# Designing a minibinder against a Pseudomonas MltR family transcriptional regulator

Target sequence: MRNYCRGCGLRSETKTLINESDRGCVIIAAVILEKRLVDDISAIFAKNELSNRYMSHIFDGNGALGNFSSKILVAKGMGLISGEVMHDLMVIRKMRNEFAHSLTDVSFSDPKVKSRIDSMFFARRAKESMKDNPAFNLSDDPNGPPVYSYKSIFCIAVKDLDIYLLEARVLRSGLKIRAEI

Starting binder: MSDEELVEEIVEVLRSYSNLSEEDLEYFREKLRYFASKGDAEGIVKVLRALATGRPETIIEFLKELSQ

Here is the predicted structure of the unmutated complex.
């Protein structure tokens, strides 16, 4: 029996993402989104009657969909994600690889990291939504421009990506299909 | 994956990404169970979209309006 109490870790992992080290934040974000992609792909495979055993072999680390990039590409090829979502997931994958392999300080204050986040479609949407809540503004200067944490921008973008992927599963492989039958 | 498993997964997403109280989470669990029992994927998606786009202080109001 799968341990669905370990699924409580989804809440812990996502709720504490902002509180992780910068390295931990990026690595855990990639884990969250990769798991969501597996859910989306496997729901389609299950509908087409691929057995749980073969699904386990495909997603195993040595299987055809054993890594994050292969899951992203196949999800795009299956029409499960848009080009914008694919782009942002690939940026997160690149950041995860950089944060995992660096032996020294990795941080959201690094201009190269900030540039990668700025290129994300969901990060741009997150910044627009943050303008509506003064609590996100770190600046004490009432006359200056707002200053936003890039870690907060990233975590909101990851939240919105996670919700997008769950929404896609509900619409394409879950309840909508059952309702139509 | 069963409807109950999906409902609990969505409740955990609500808990993770909002400041909803446990009382509010229970309210939405019951509403999500209702949508699932009717096969109403659009109702479930509206809940998820409100969480993605709503302001924190209005999330409860938007979610309650969408469940009507």
């Amino acid at each position: 029996m799968r341990n669905y109490c370990r699924g409580c870790g989804l809440r812990s992992e996502t709720k504490t993402l902002i509180n992780e080290s910068d390295r931990g934040c990026v690595i855990i974000a990639a884990v969250i989104l990769e798991k969501r992609l597996v859910d989306d792909i496997s729901a389609i495979f299950a509908k087409n009657e691929l057995s749980n055993r073969y699904m386990s072999h495909i997603f195993d680390g040595n299987g055809a969909l054993g890594n994050f990039s292969s899951k992203i590409l196949v999800a795009k090829g299956m029409g499960l994600i848009s080009g914008e979502v694919m782009h942002d997931l690939m940026v997160i994958r690149k950041m995860r690889n950089e944060f995992a392999h660096s032996l020294t300080d990795v941080s959201f204050s690094d201009p190269k990291v900030k540039s990668r986040i700025d290129s994300m479609f969901f990060a741009r949407r997150a910044k627009e939504s943050m303008k509506d809540n003064p609590a996100f503004n770190l600046s004490d200067d009432p006359n200056g421009p707002p200053v936003y944490s890039y870690k907060s921008i990233f975590c909101i973008a990851v939240k919105d990506l996670d919700i997008y992927l769950l929404e896609a599963r509900v619409l394409r492989s879950g309840l909508k299909i059952r309702a139509e039958i | 994956m069963s409807d109950e498993e999906l409902v609990e997964e969505i409740v955990e997403v609500l808990r993770s990404y909002s400041n909803l109280s446990e009382e509010d989470l229970e309210y939405f669990r019951e509403k999500l169970r209702y949508f699932a029992s009717k096969g109403d994927a659009e109702g479930i998606v509206k809940v998820l979209r409100a969480l993605a786009t709503g302001r924190p202080e209005t999330i409860i109001e938007f979610l309650k309006e969408l469940s009507q």

Every structure and every effect on binding described here is computed, not measured.

## The central contacts of binder helices 1 and 3

Q: Should E9L/G39P in the binder be considered a predicted gain-of-binding variant?

A: No, it is predicted to lose a great deal of binding. Binder E9, on helix 1, forms salt bridges with target R36 and R169, despite lying near the like-charged D39. Loop residue G39 has no stable contact. The variant cannot be placed reliably on the target. Leucine cannot pair with arginine, but proline could also strain the loop, so the cause is unresolved.

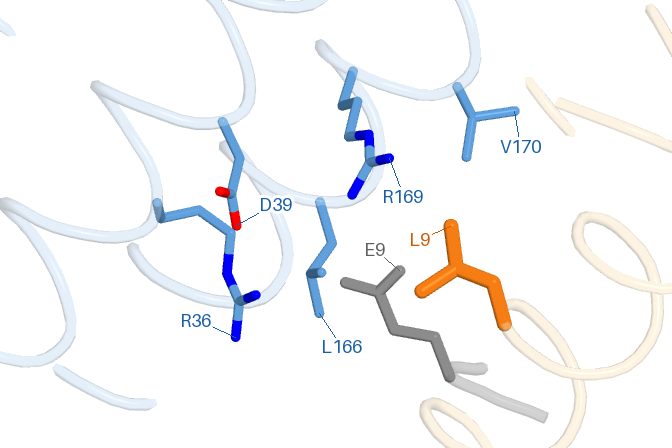
E9L near target R36, D39 and R169, with the old side chain gray, the new one orange and target residues blue. The close-ups each come from a single predicted structure, whose polar contacts are dashed; the discussion ignores those that don't recur across predictions.

Q: Is complex formation predicted to be favoured or disfavoured by L48F?

A: Strongly disfavoured. Binder L48, on helix 3, rests against target L166 and E167, whereas phenylalanine yields no dependable model of the complex. This lone substitution suggests that hydrophobicity is not enough and that the site requires a particular shape.

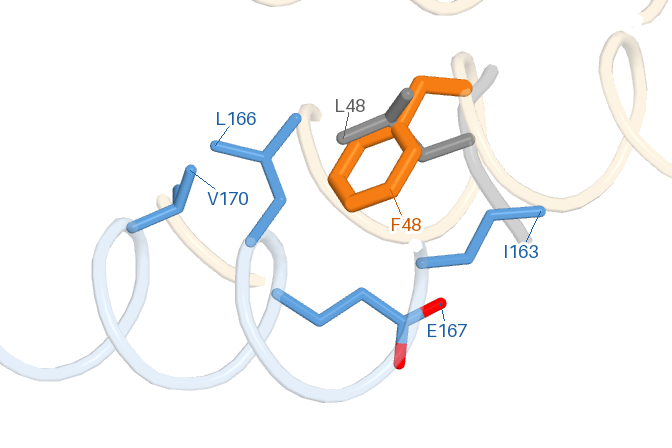
L48F beside target I163, L166, E167 and V170.

Q: What is the expected binding outcome of I10V/T53A?

A: Probably improved binding. On helix 1, I10 only grazes target L166, while the smaller V10 packs against it. Position 53, on helix 3, makes no lasting contact either way, and binder D3 gains contact with target L175. Helix 1 may sit more snugly, though neither substitution is tested alone. Both carry forward into the incumbent, the best design so far.

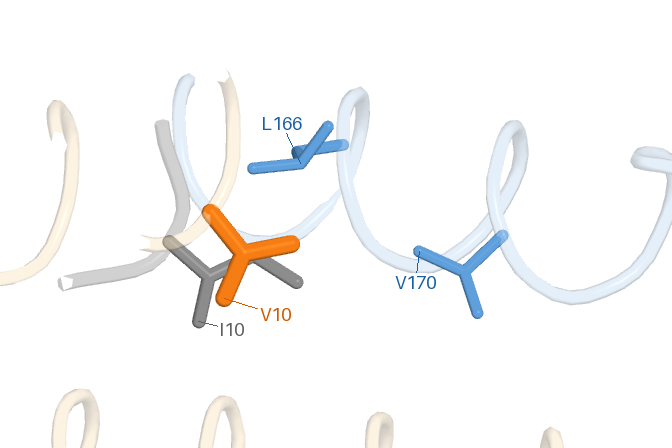
I10V with target L166 and V170.

Q: Is D3L/L48G bad news for predicted binding?

A: Yes, very bad news. D3 on helix 1 lies against target L175, while L3 merely brushes V170 and S173. Glycine gives up L48's packing on target L166 and E167 and also tends to destabilize helices. The binder shifts: its A41 reaches target V170 and L171, but its L51 leaves I163. The missing leucine side chain is a plausible cause.

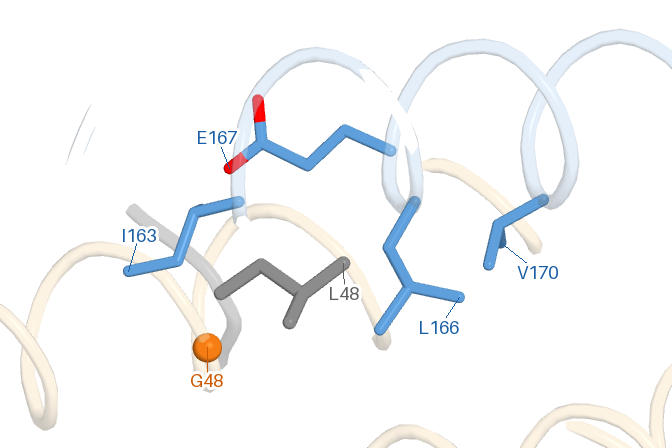
L48G facing target I163, L166, E167 and V170.

Q: Which direction does predicted binding move with E9K/Y17L?

A: Sharply downward, and no trustworthy bound arrangement emerges. Lysine puts a positive charge where E9 pairs with target R36 and R169. Further along helix 1, Y17 packs against target E13, K159, D162 and I163 and hydrogen-bonds to D162, a bond that leucine's side chain cannot make. Either change could be responsible.

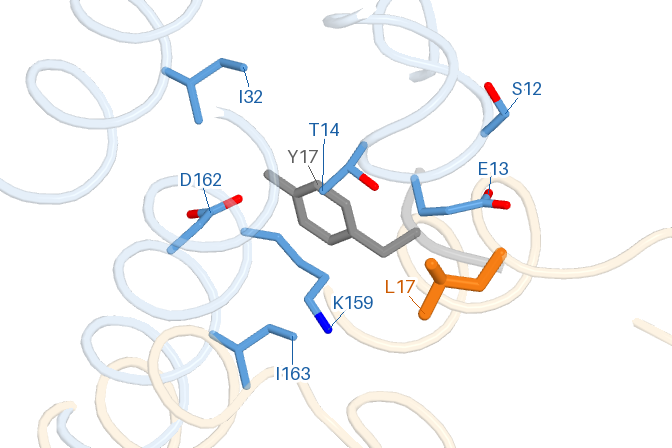
Y17L laid onto the incumbent's pose, near target E13, K159, D162 and I163.

Q: Should E9S/Y17A count as a predicted gain-of-binding variant?

A: No, a large loss is predicted, again without a reliable placement. Serine lacks the charge and reach that E9 offers target R36 and R169, and alanine removes the ring and hydroxyl that meet D162. Charge reversal is therefore not needed for a loss, although the two positions remain unseparated.

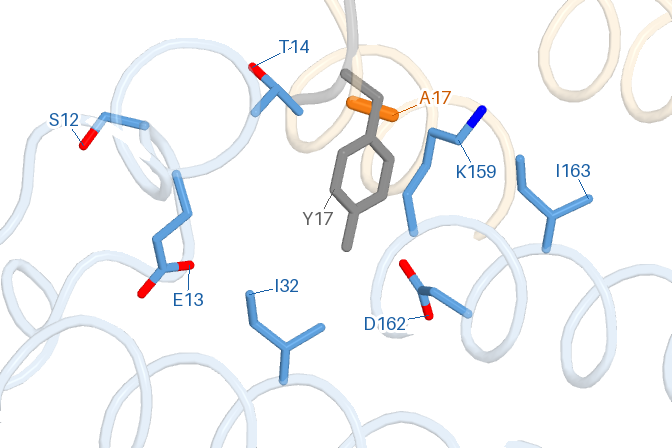
Y17A near target E13, K159, D162 and I163.

Q: Does E9H/S16T favour or disfavour complex formation in the model?

A: It disfavours it. H9 hydrogen-bonds to target R36 and R169 and packs against R36 and L166, but the salt bridges are gone. On helix 1, S16 makes backbone hydrogen bonds with target S12 and E13, whereas T16 only skims K15. Binder D3 also leaves target L175, and Y17 leaves I163. Histidine's polar contacts may partly replace glutamate's, which would fit a milder loss than in the other position 9 variants.

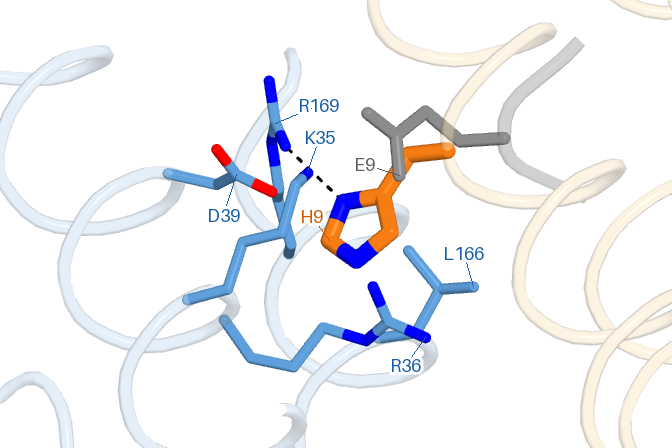
E9H among target K35, R36, D39, L166 and R169.

Q: What binding outcome is expected from D3Y/L48K?

A: Probably greatly diminished binding. In the incumbent, D3 touches target L175 and L48 packs against L166 and E167, but the variant has no credible docked position. Although lysine might seem a match for E167, a charge is likely costly beside the hydrophobic L166. Y3 may also contribute.

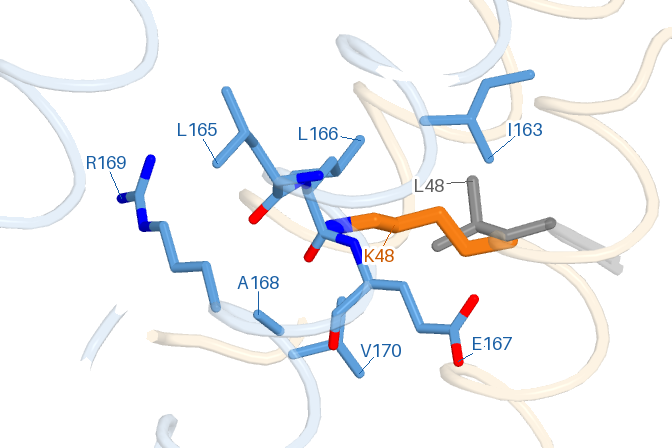
L48K laid onto the incumbent's pose, near target I163, L166, E167 and V170.

## The end of helix 1 and the binder's outer positions

Q: Is S16M bad news for modelled binding?

A: No, it is good news. Serine's backbone bonds to target S12 and E13 give way to a backbone hydrogen bond with T16 and methionine packing against I32. The binder repositions, with its R15 and S18 making backbone hydrogen bonds to target K15 and its M1 meeting R169, while its D3 leaves L175. The long, flexible side chain seems to reach a hydrophobic surface that serine cannot. S16M joins the incumbent.

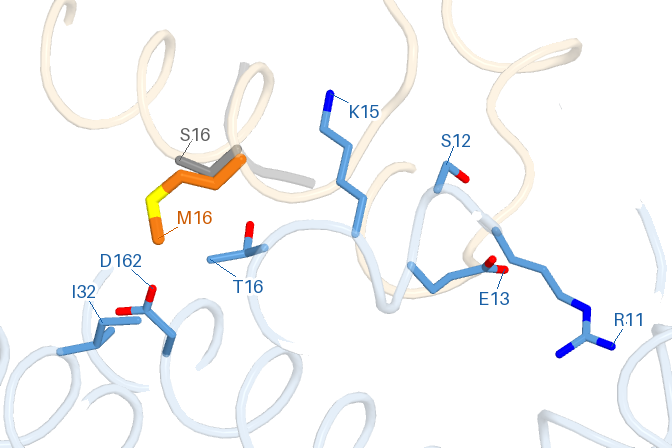
S16M with target S12, E13, K15, T16 and I32.

Q: Which way does predicted binding move with E42Q/I59L?

A: Upward. Neither position 42 on helix 3 nor position 59 on helix 4 contacts the target consistently, before or after, and binder V45 loses its packing on target V170. The contacts do not explain the gain. Both substitutions are kept.

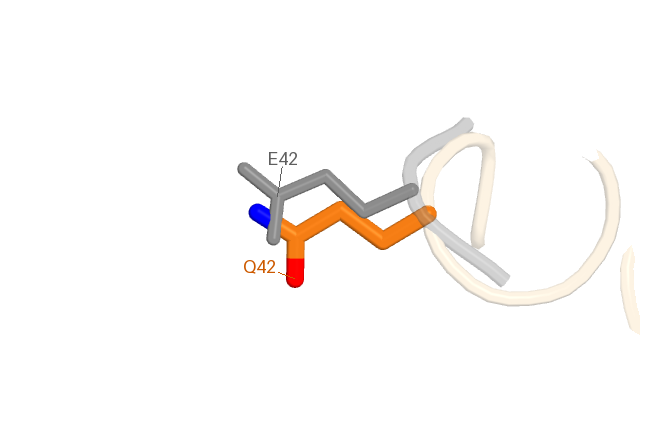
E42Q, with no target residue close enough to be drawn.

Q: Is N19D/V45A predicted to be a gain-of-binding variant?

A: No, predicted binding is about neutral. In the loop after helix 1, N19's packing on target S12 is exchanged for a salt bridge from D19 to K15. On helix 3, A45 keeps valine's contacts with target E167 and L171, and binder A41 gains V170. The substitutions may each be harmless or may offset one another. The incumbent stays.

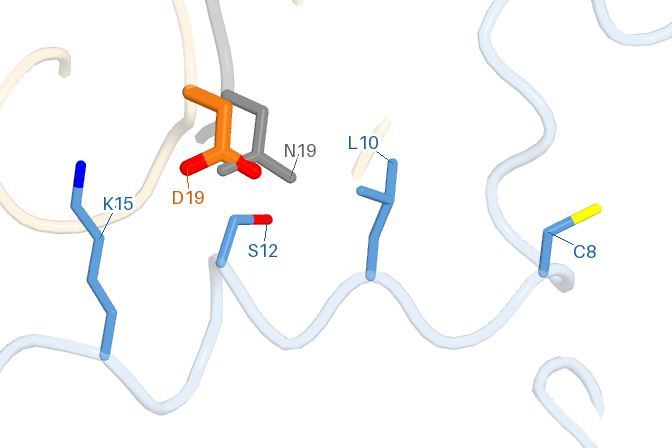
N19D near target S12 and K15.

Q: Is modelled complex formation favoured or disfavoured by K31A/F35A?

A: Favoured. Both binder positions lie on helix 2 and have no persistent target contact in either form, but binder V45 regains target V170. Alanine suits helices, so an indirect effect through the fold is possible, though the contacts do not establish it. Both substitutions enter the incumbent.

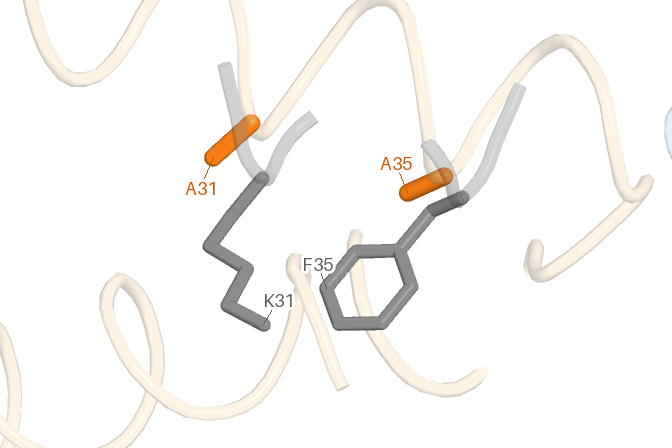
K31A/F35A, with no target residue near enough to be drawn.

## The contacts along target I32 and I163 to L175

Q: What is the expected effect of M16F/A53V on binding?

A: Probably much diminished binding. F16 packs against target T16 and I32 but lacks M16's backbone hydrogen bond to T16. Position 53 only grazes target E13 with either side chain. Binder E9 trades its salt bridge with target K35 for one with R169 and leaves L166. Binder R15 loses its backbone bond to target K15, while L51 gains one to K159. A rigid ring may fit less well than methionine, but valine's share is unknown.

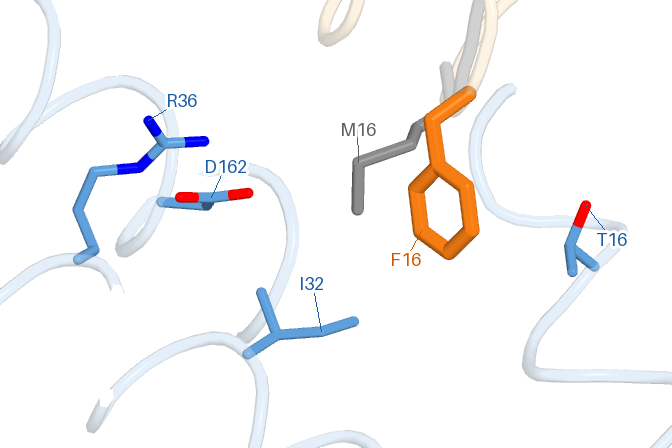
M16F with target T16, I32, R36 and D162.

Q: Does L48V/A52M spell bad news for predicted binding?

A: Yes, decidedly. V48 retains leucine's packing on target I163 and L166 but loses E167. Also on helix 3, M52 still touches target I163 but lacks A52's backbone hydrogen bond to K159. The binder moves, gaining contacts from its L6 to target S173, V10 to L166 and E9 to R169. However, E9 loses target K35 and R36, and R15 loses K15. A shorter residue at 48 and a bulkier one at 52 may together unseat the helix.

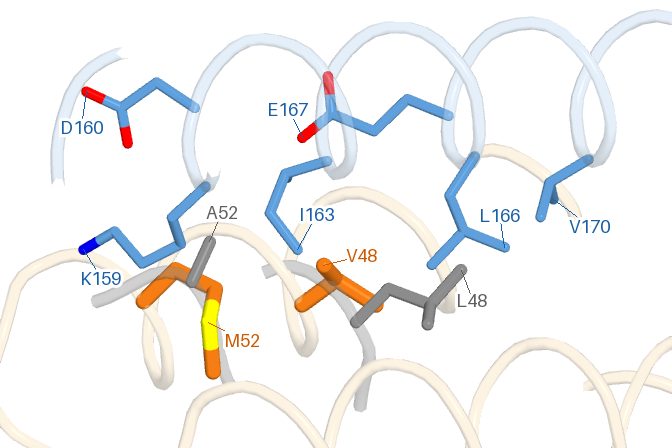
L48V/A52M along target K159, I163, L166 and E167.

Q: In which direction does M1Q/L6E move predicted binding?

A: Steeply downward. The terminal M1 packs against target A43 and R169, while Q1 holds no contact. L6 on helix 1 covers target V170 and L175, whereas E6 instead hydrogen-bonds to S173. As the binder shifts, its E9 swaps target K35 for R169, and its R15 and M16 lose their backbone bonds to K15 and T16. Polar groups apparently compensate poorly for the lost hydrophobic packing.

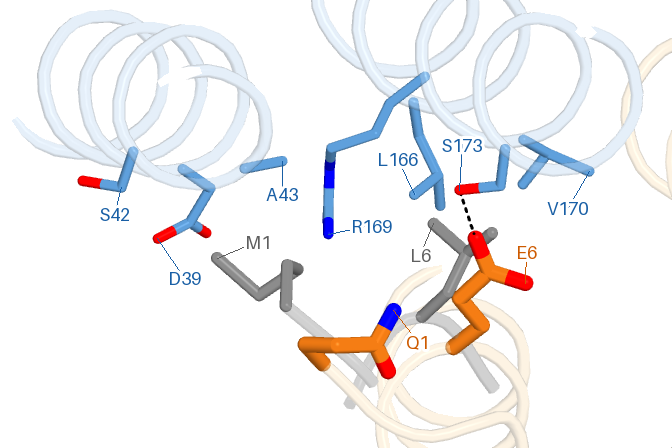
M1Q/L6E near target A43, R169, V170 and S173.

## The interface as a whole

The best design carries I10V, S16M, K31A, F35A, E42Q, T53A and I59L. It is predicted to bind far better than the start, with a confidently modelled interface.

Final binder: MSDEELVEEVVEVLRMYSNLSEEDLEYFREALRYAASKGDAQGIVKVLRALAAGRPETLIEFLKELSQ

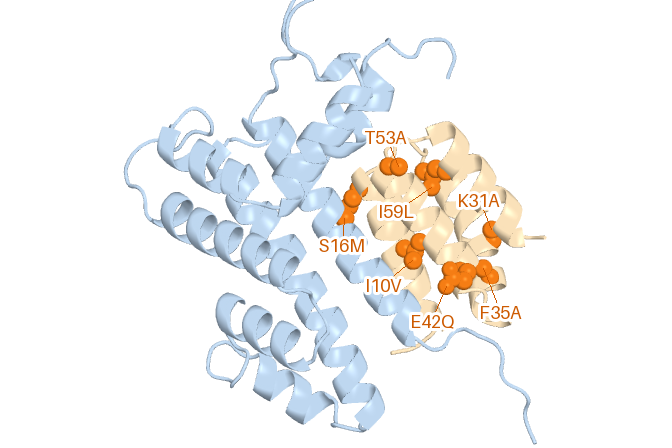
The final complex, with the target pale blue, the binder pale orange and side chains that differ from the start as orange spheres.

The predictions favour hydrophobic packing from binder helices 1 and 3 along target I163, L166, V170, L171 and L175, supplied by L6, V13, I44, V45, L48, L51 and A52. Leucine is preferred at 48, where every variant with an aromatic, smaller or charged replacement fares far worse, although only phenylalanine is tested alone. Methionine at 16, reaching target I32, is the one gain traceable to a single substitution.

Around this core, the models favour glutamate at binder position 9 facing target K35 and R36, and tyrosine at 17 bonding to D162. Binder R49 pairs with target E167, though it is never varied. Paired substitutions suggest avoiding loss of the charge at 9 or the tyrosine at 17, polar residues at 1 and 6, a ring at 16 and bulk at 52. Positions 19 and 45 appear more tolerant, and changes away from the interface can improve predicted binding without touching the target.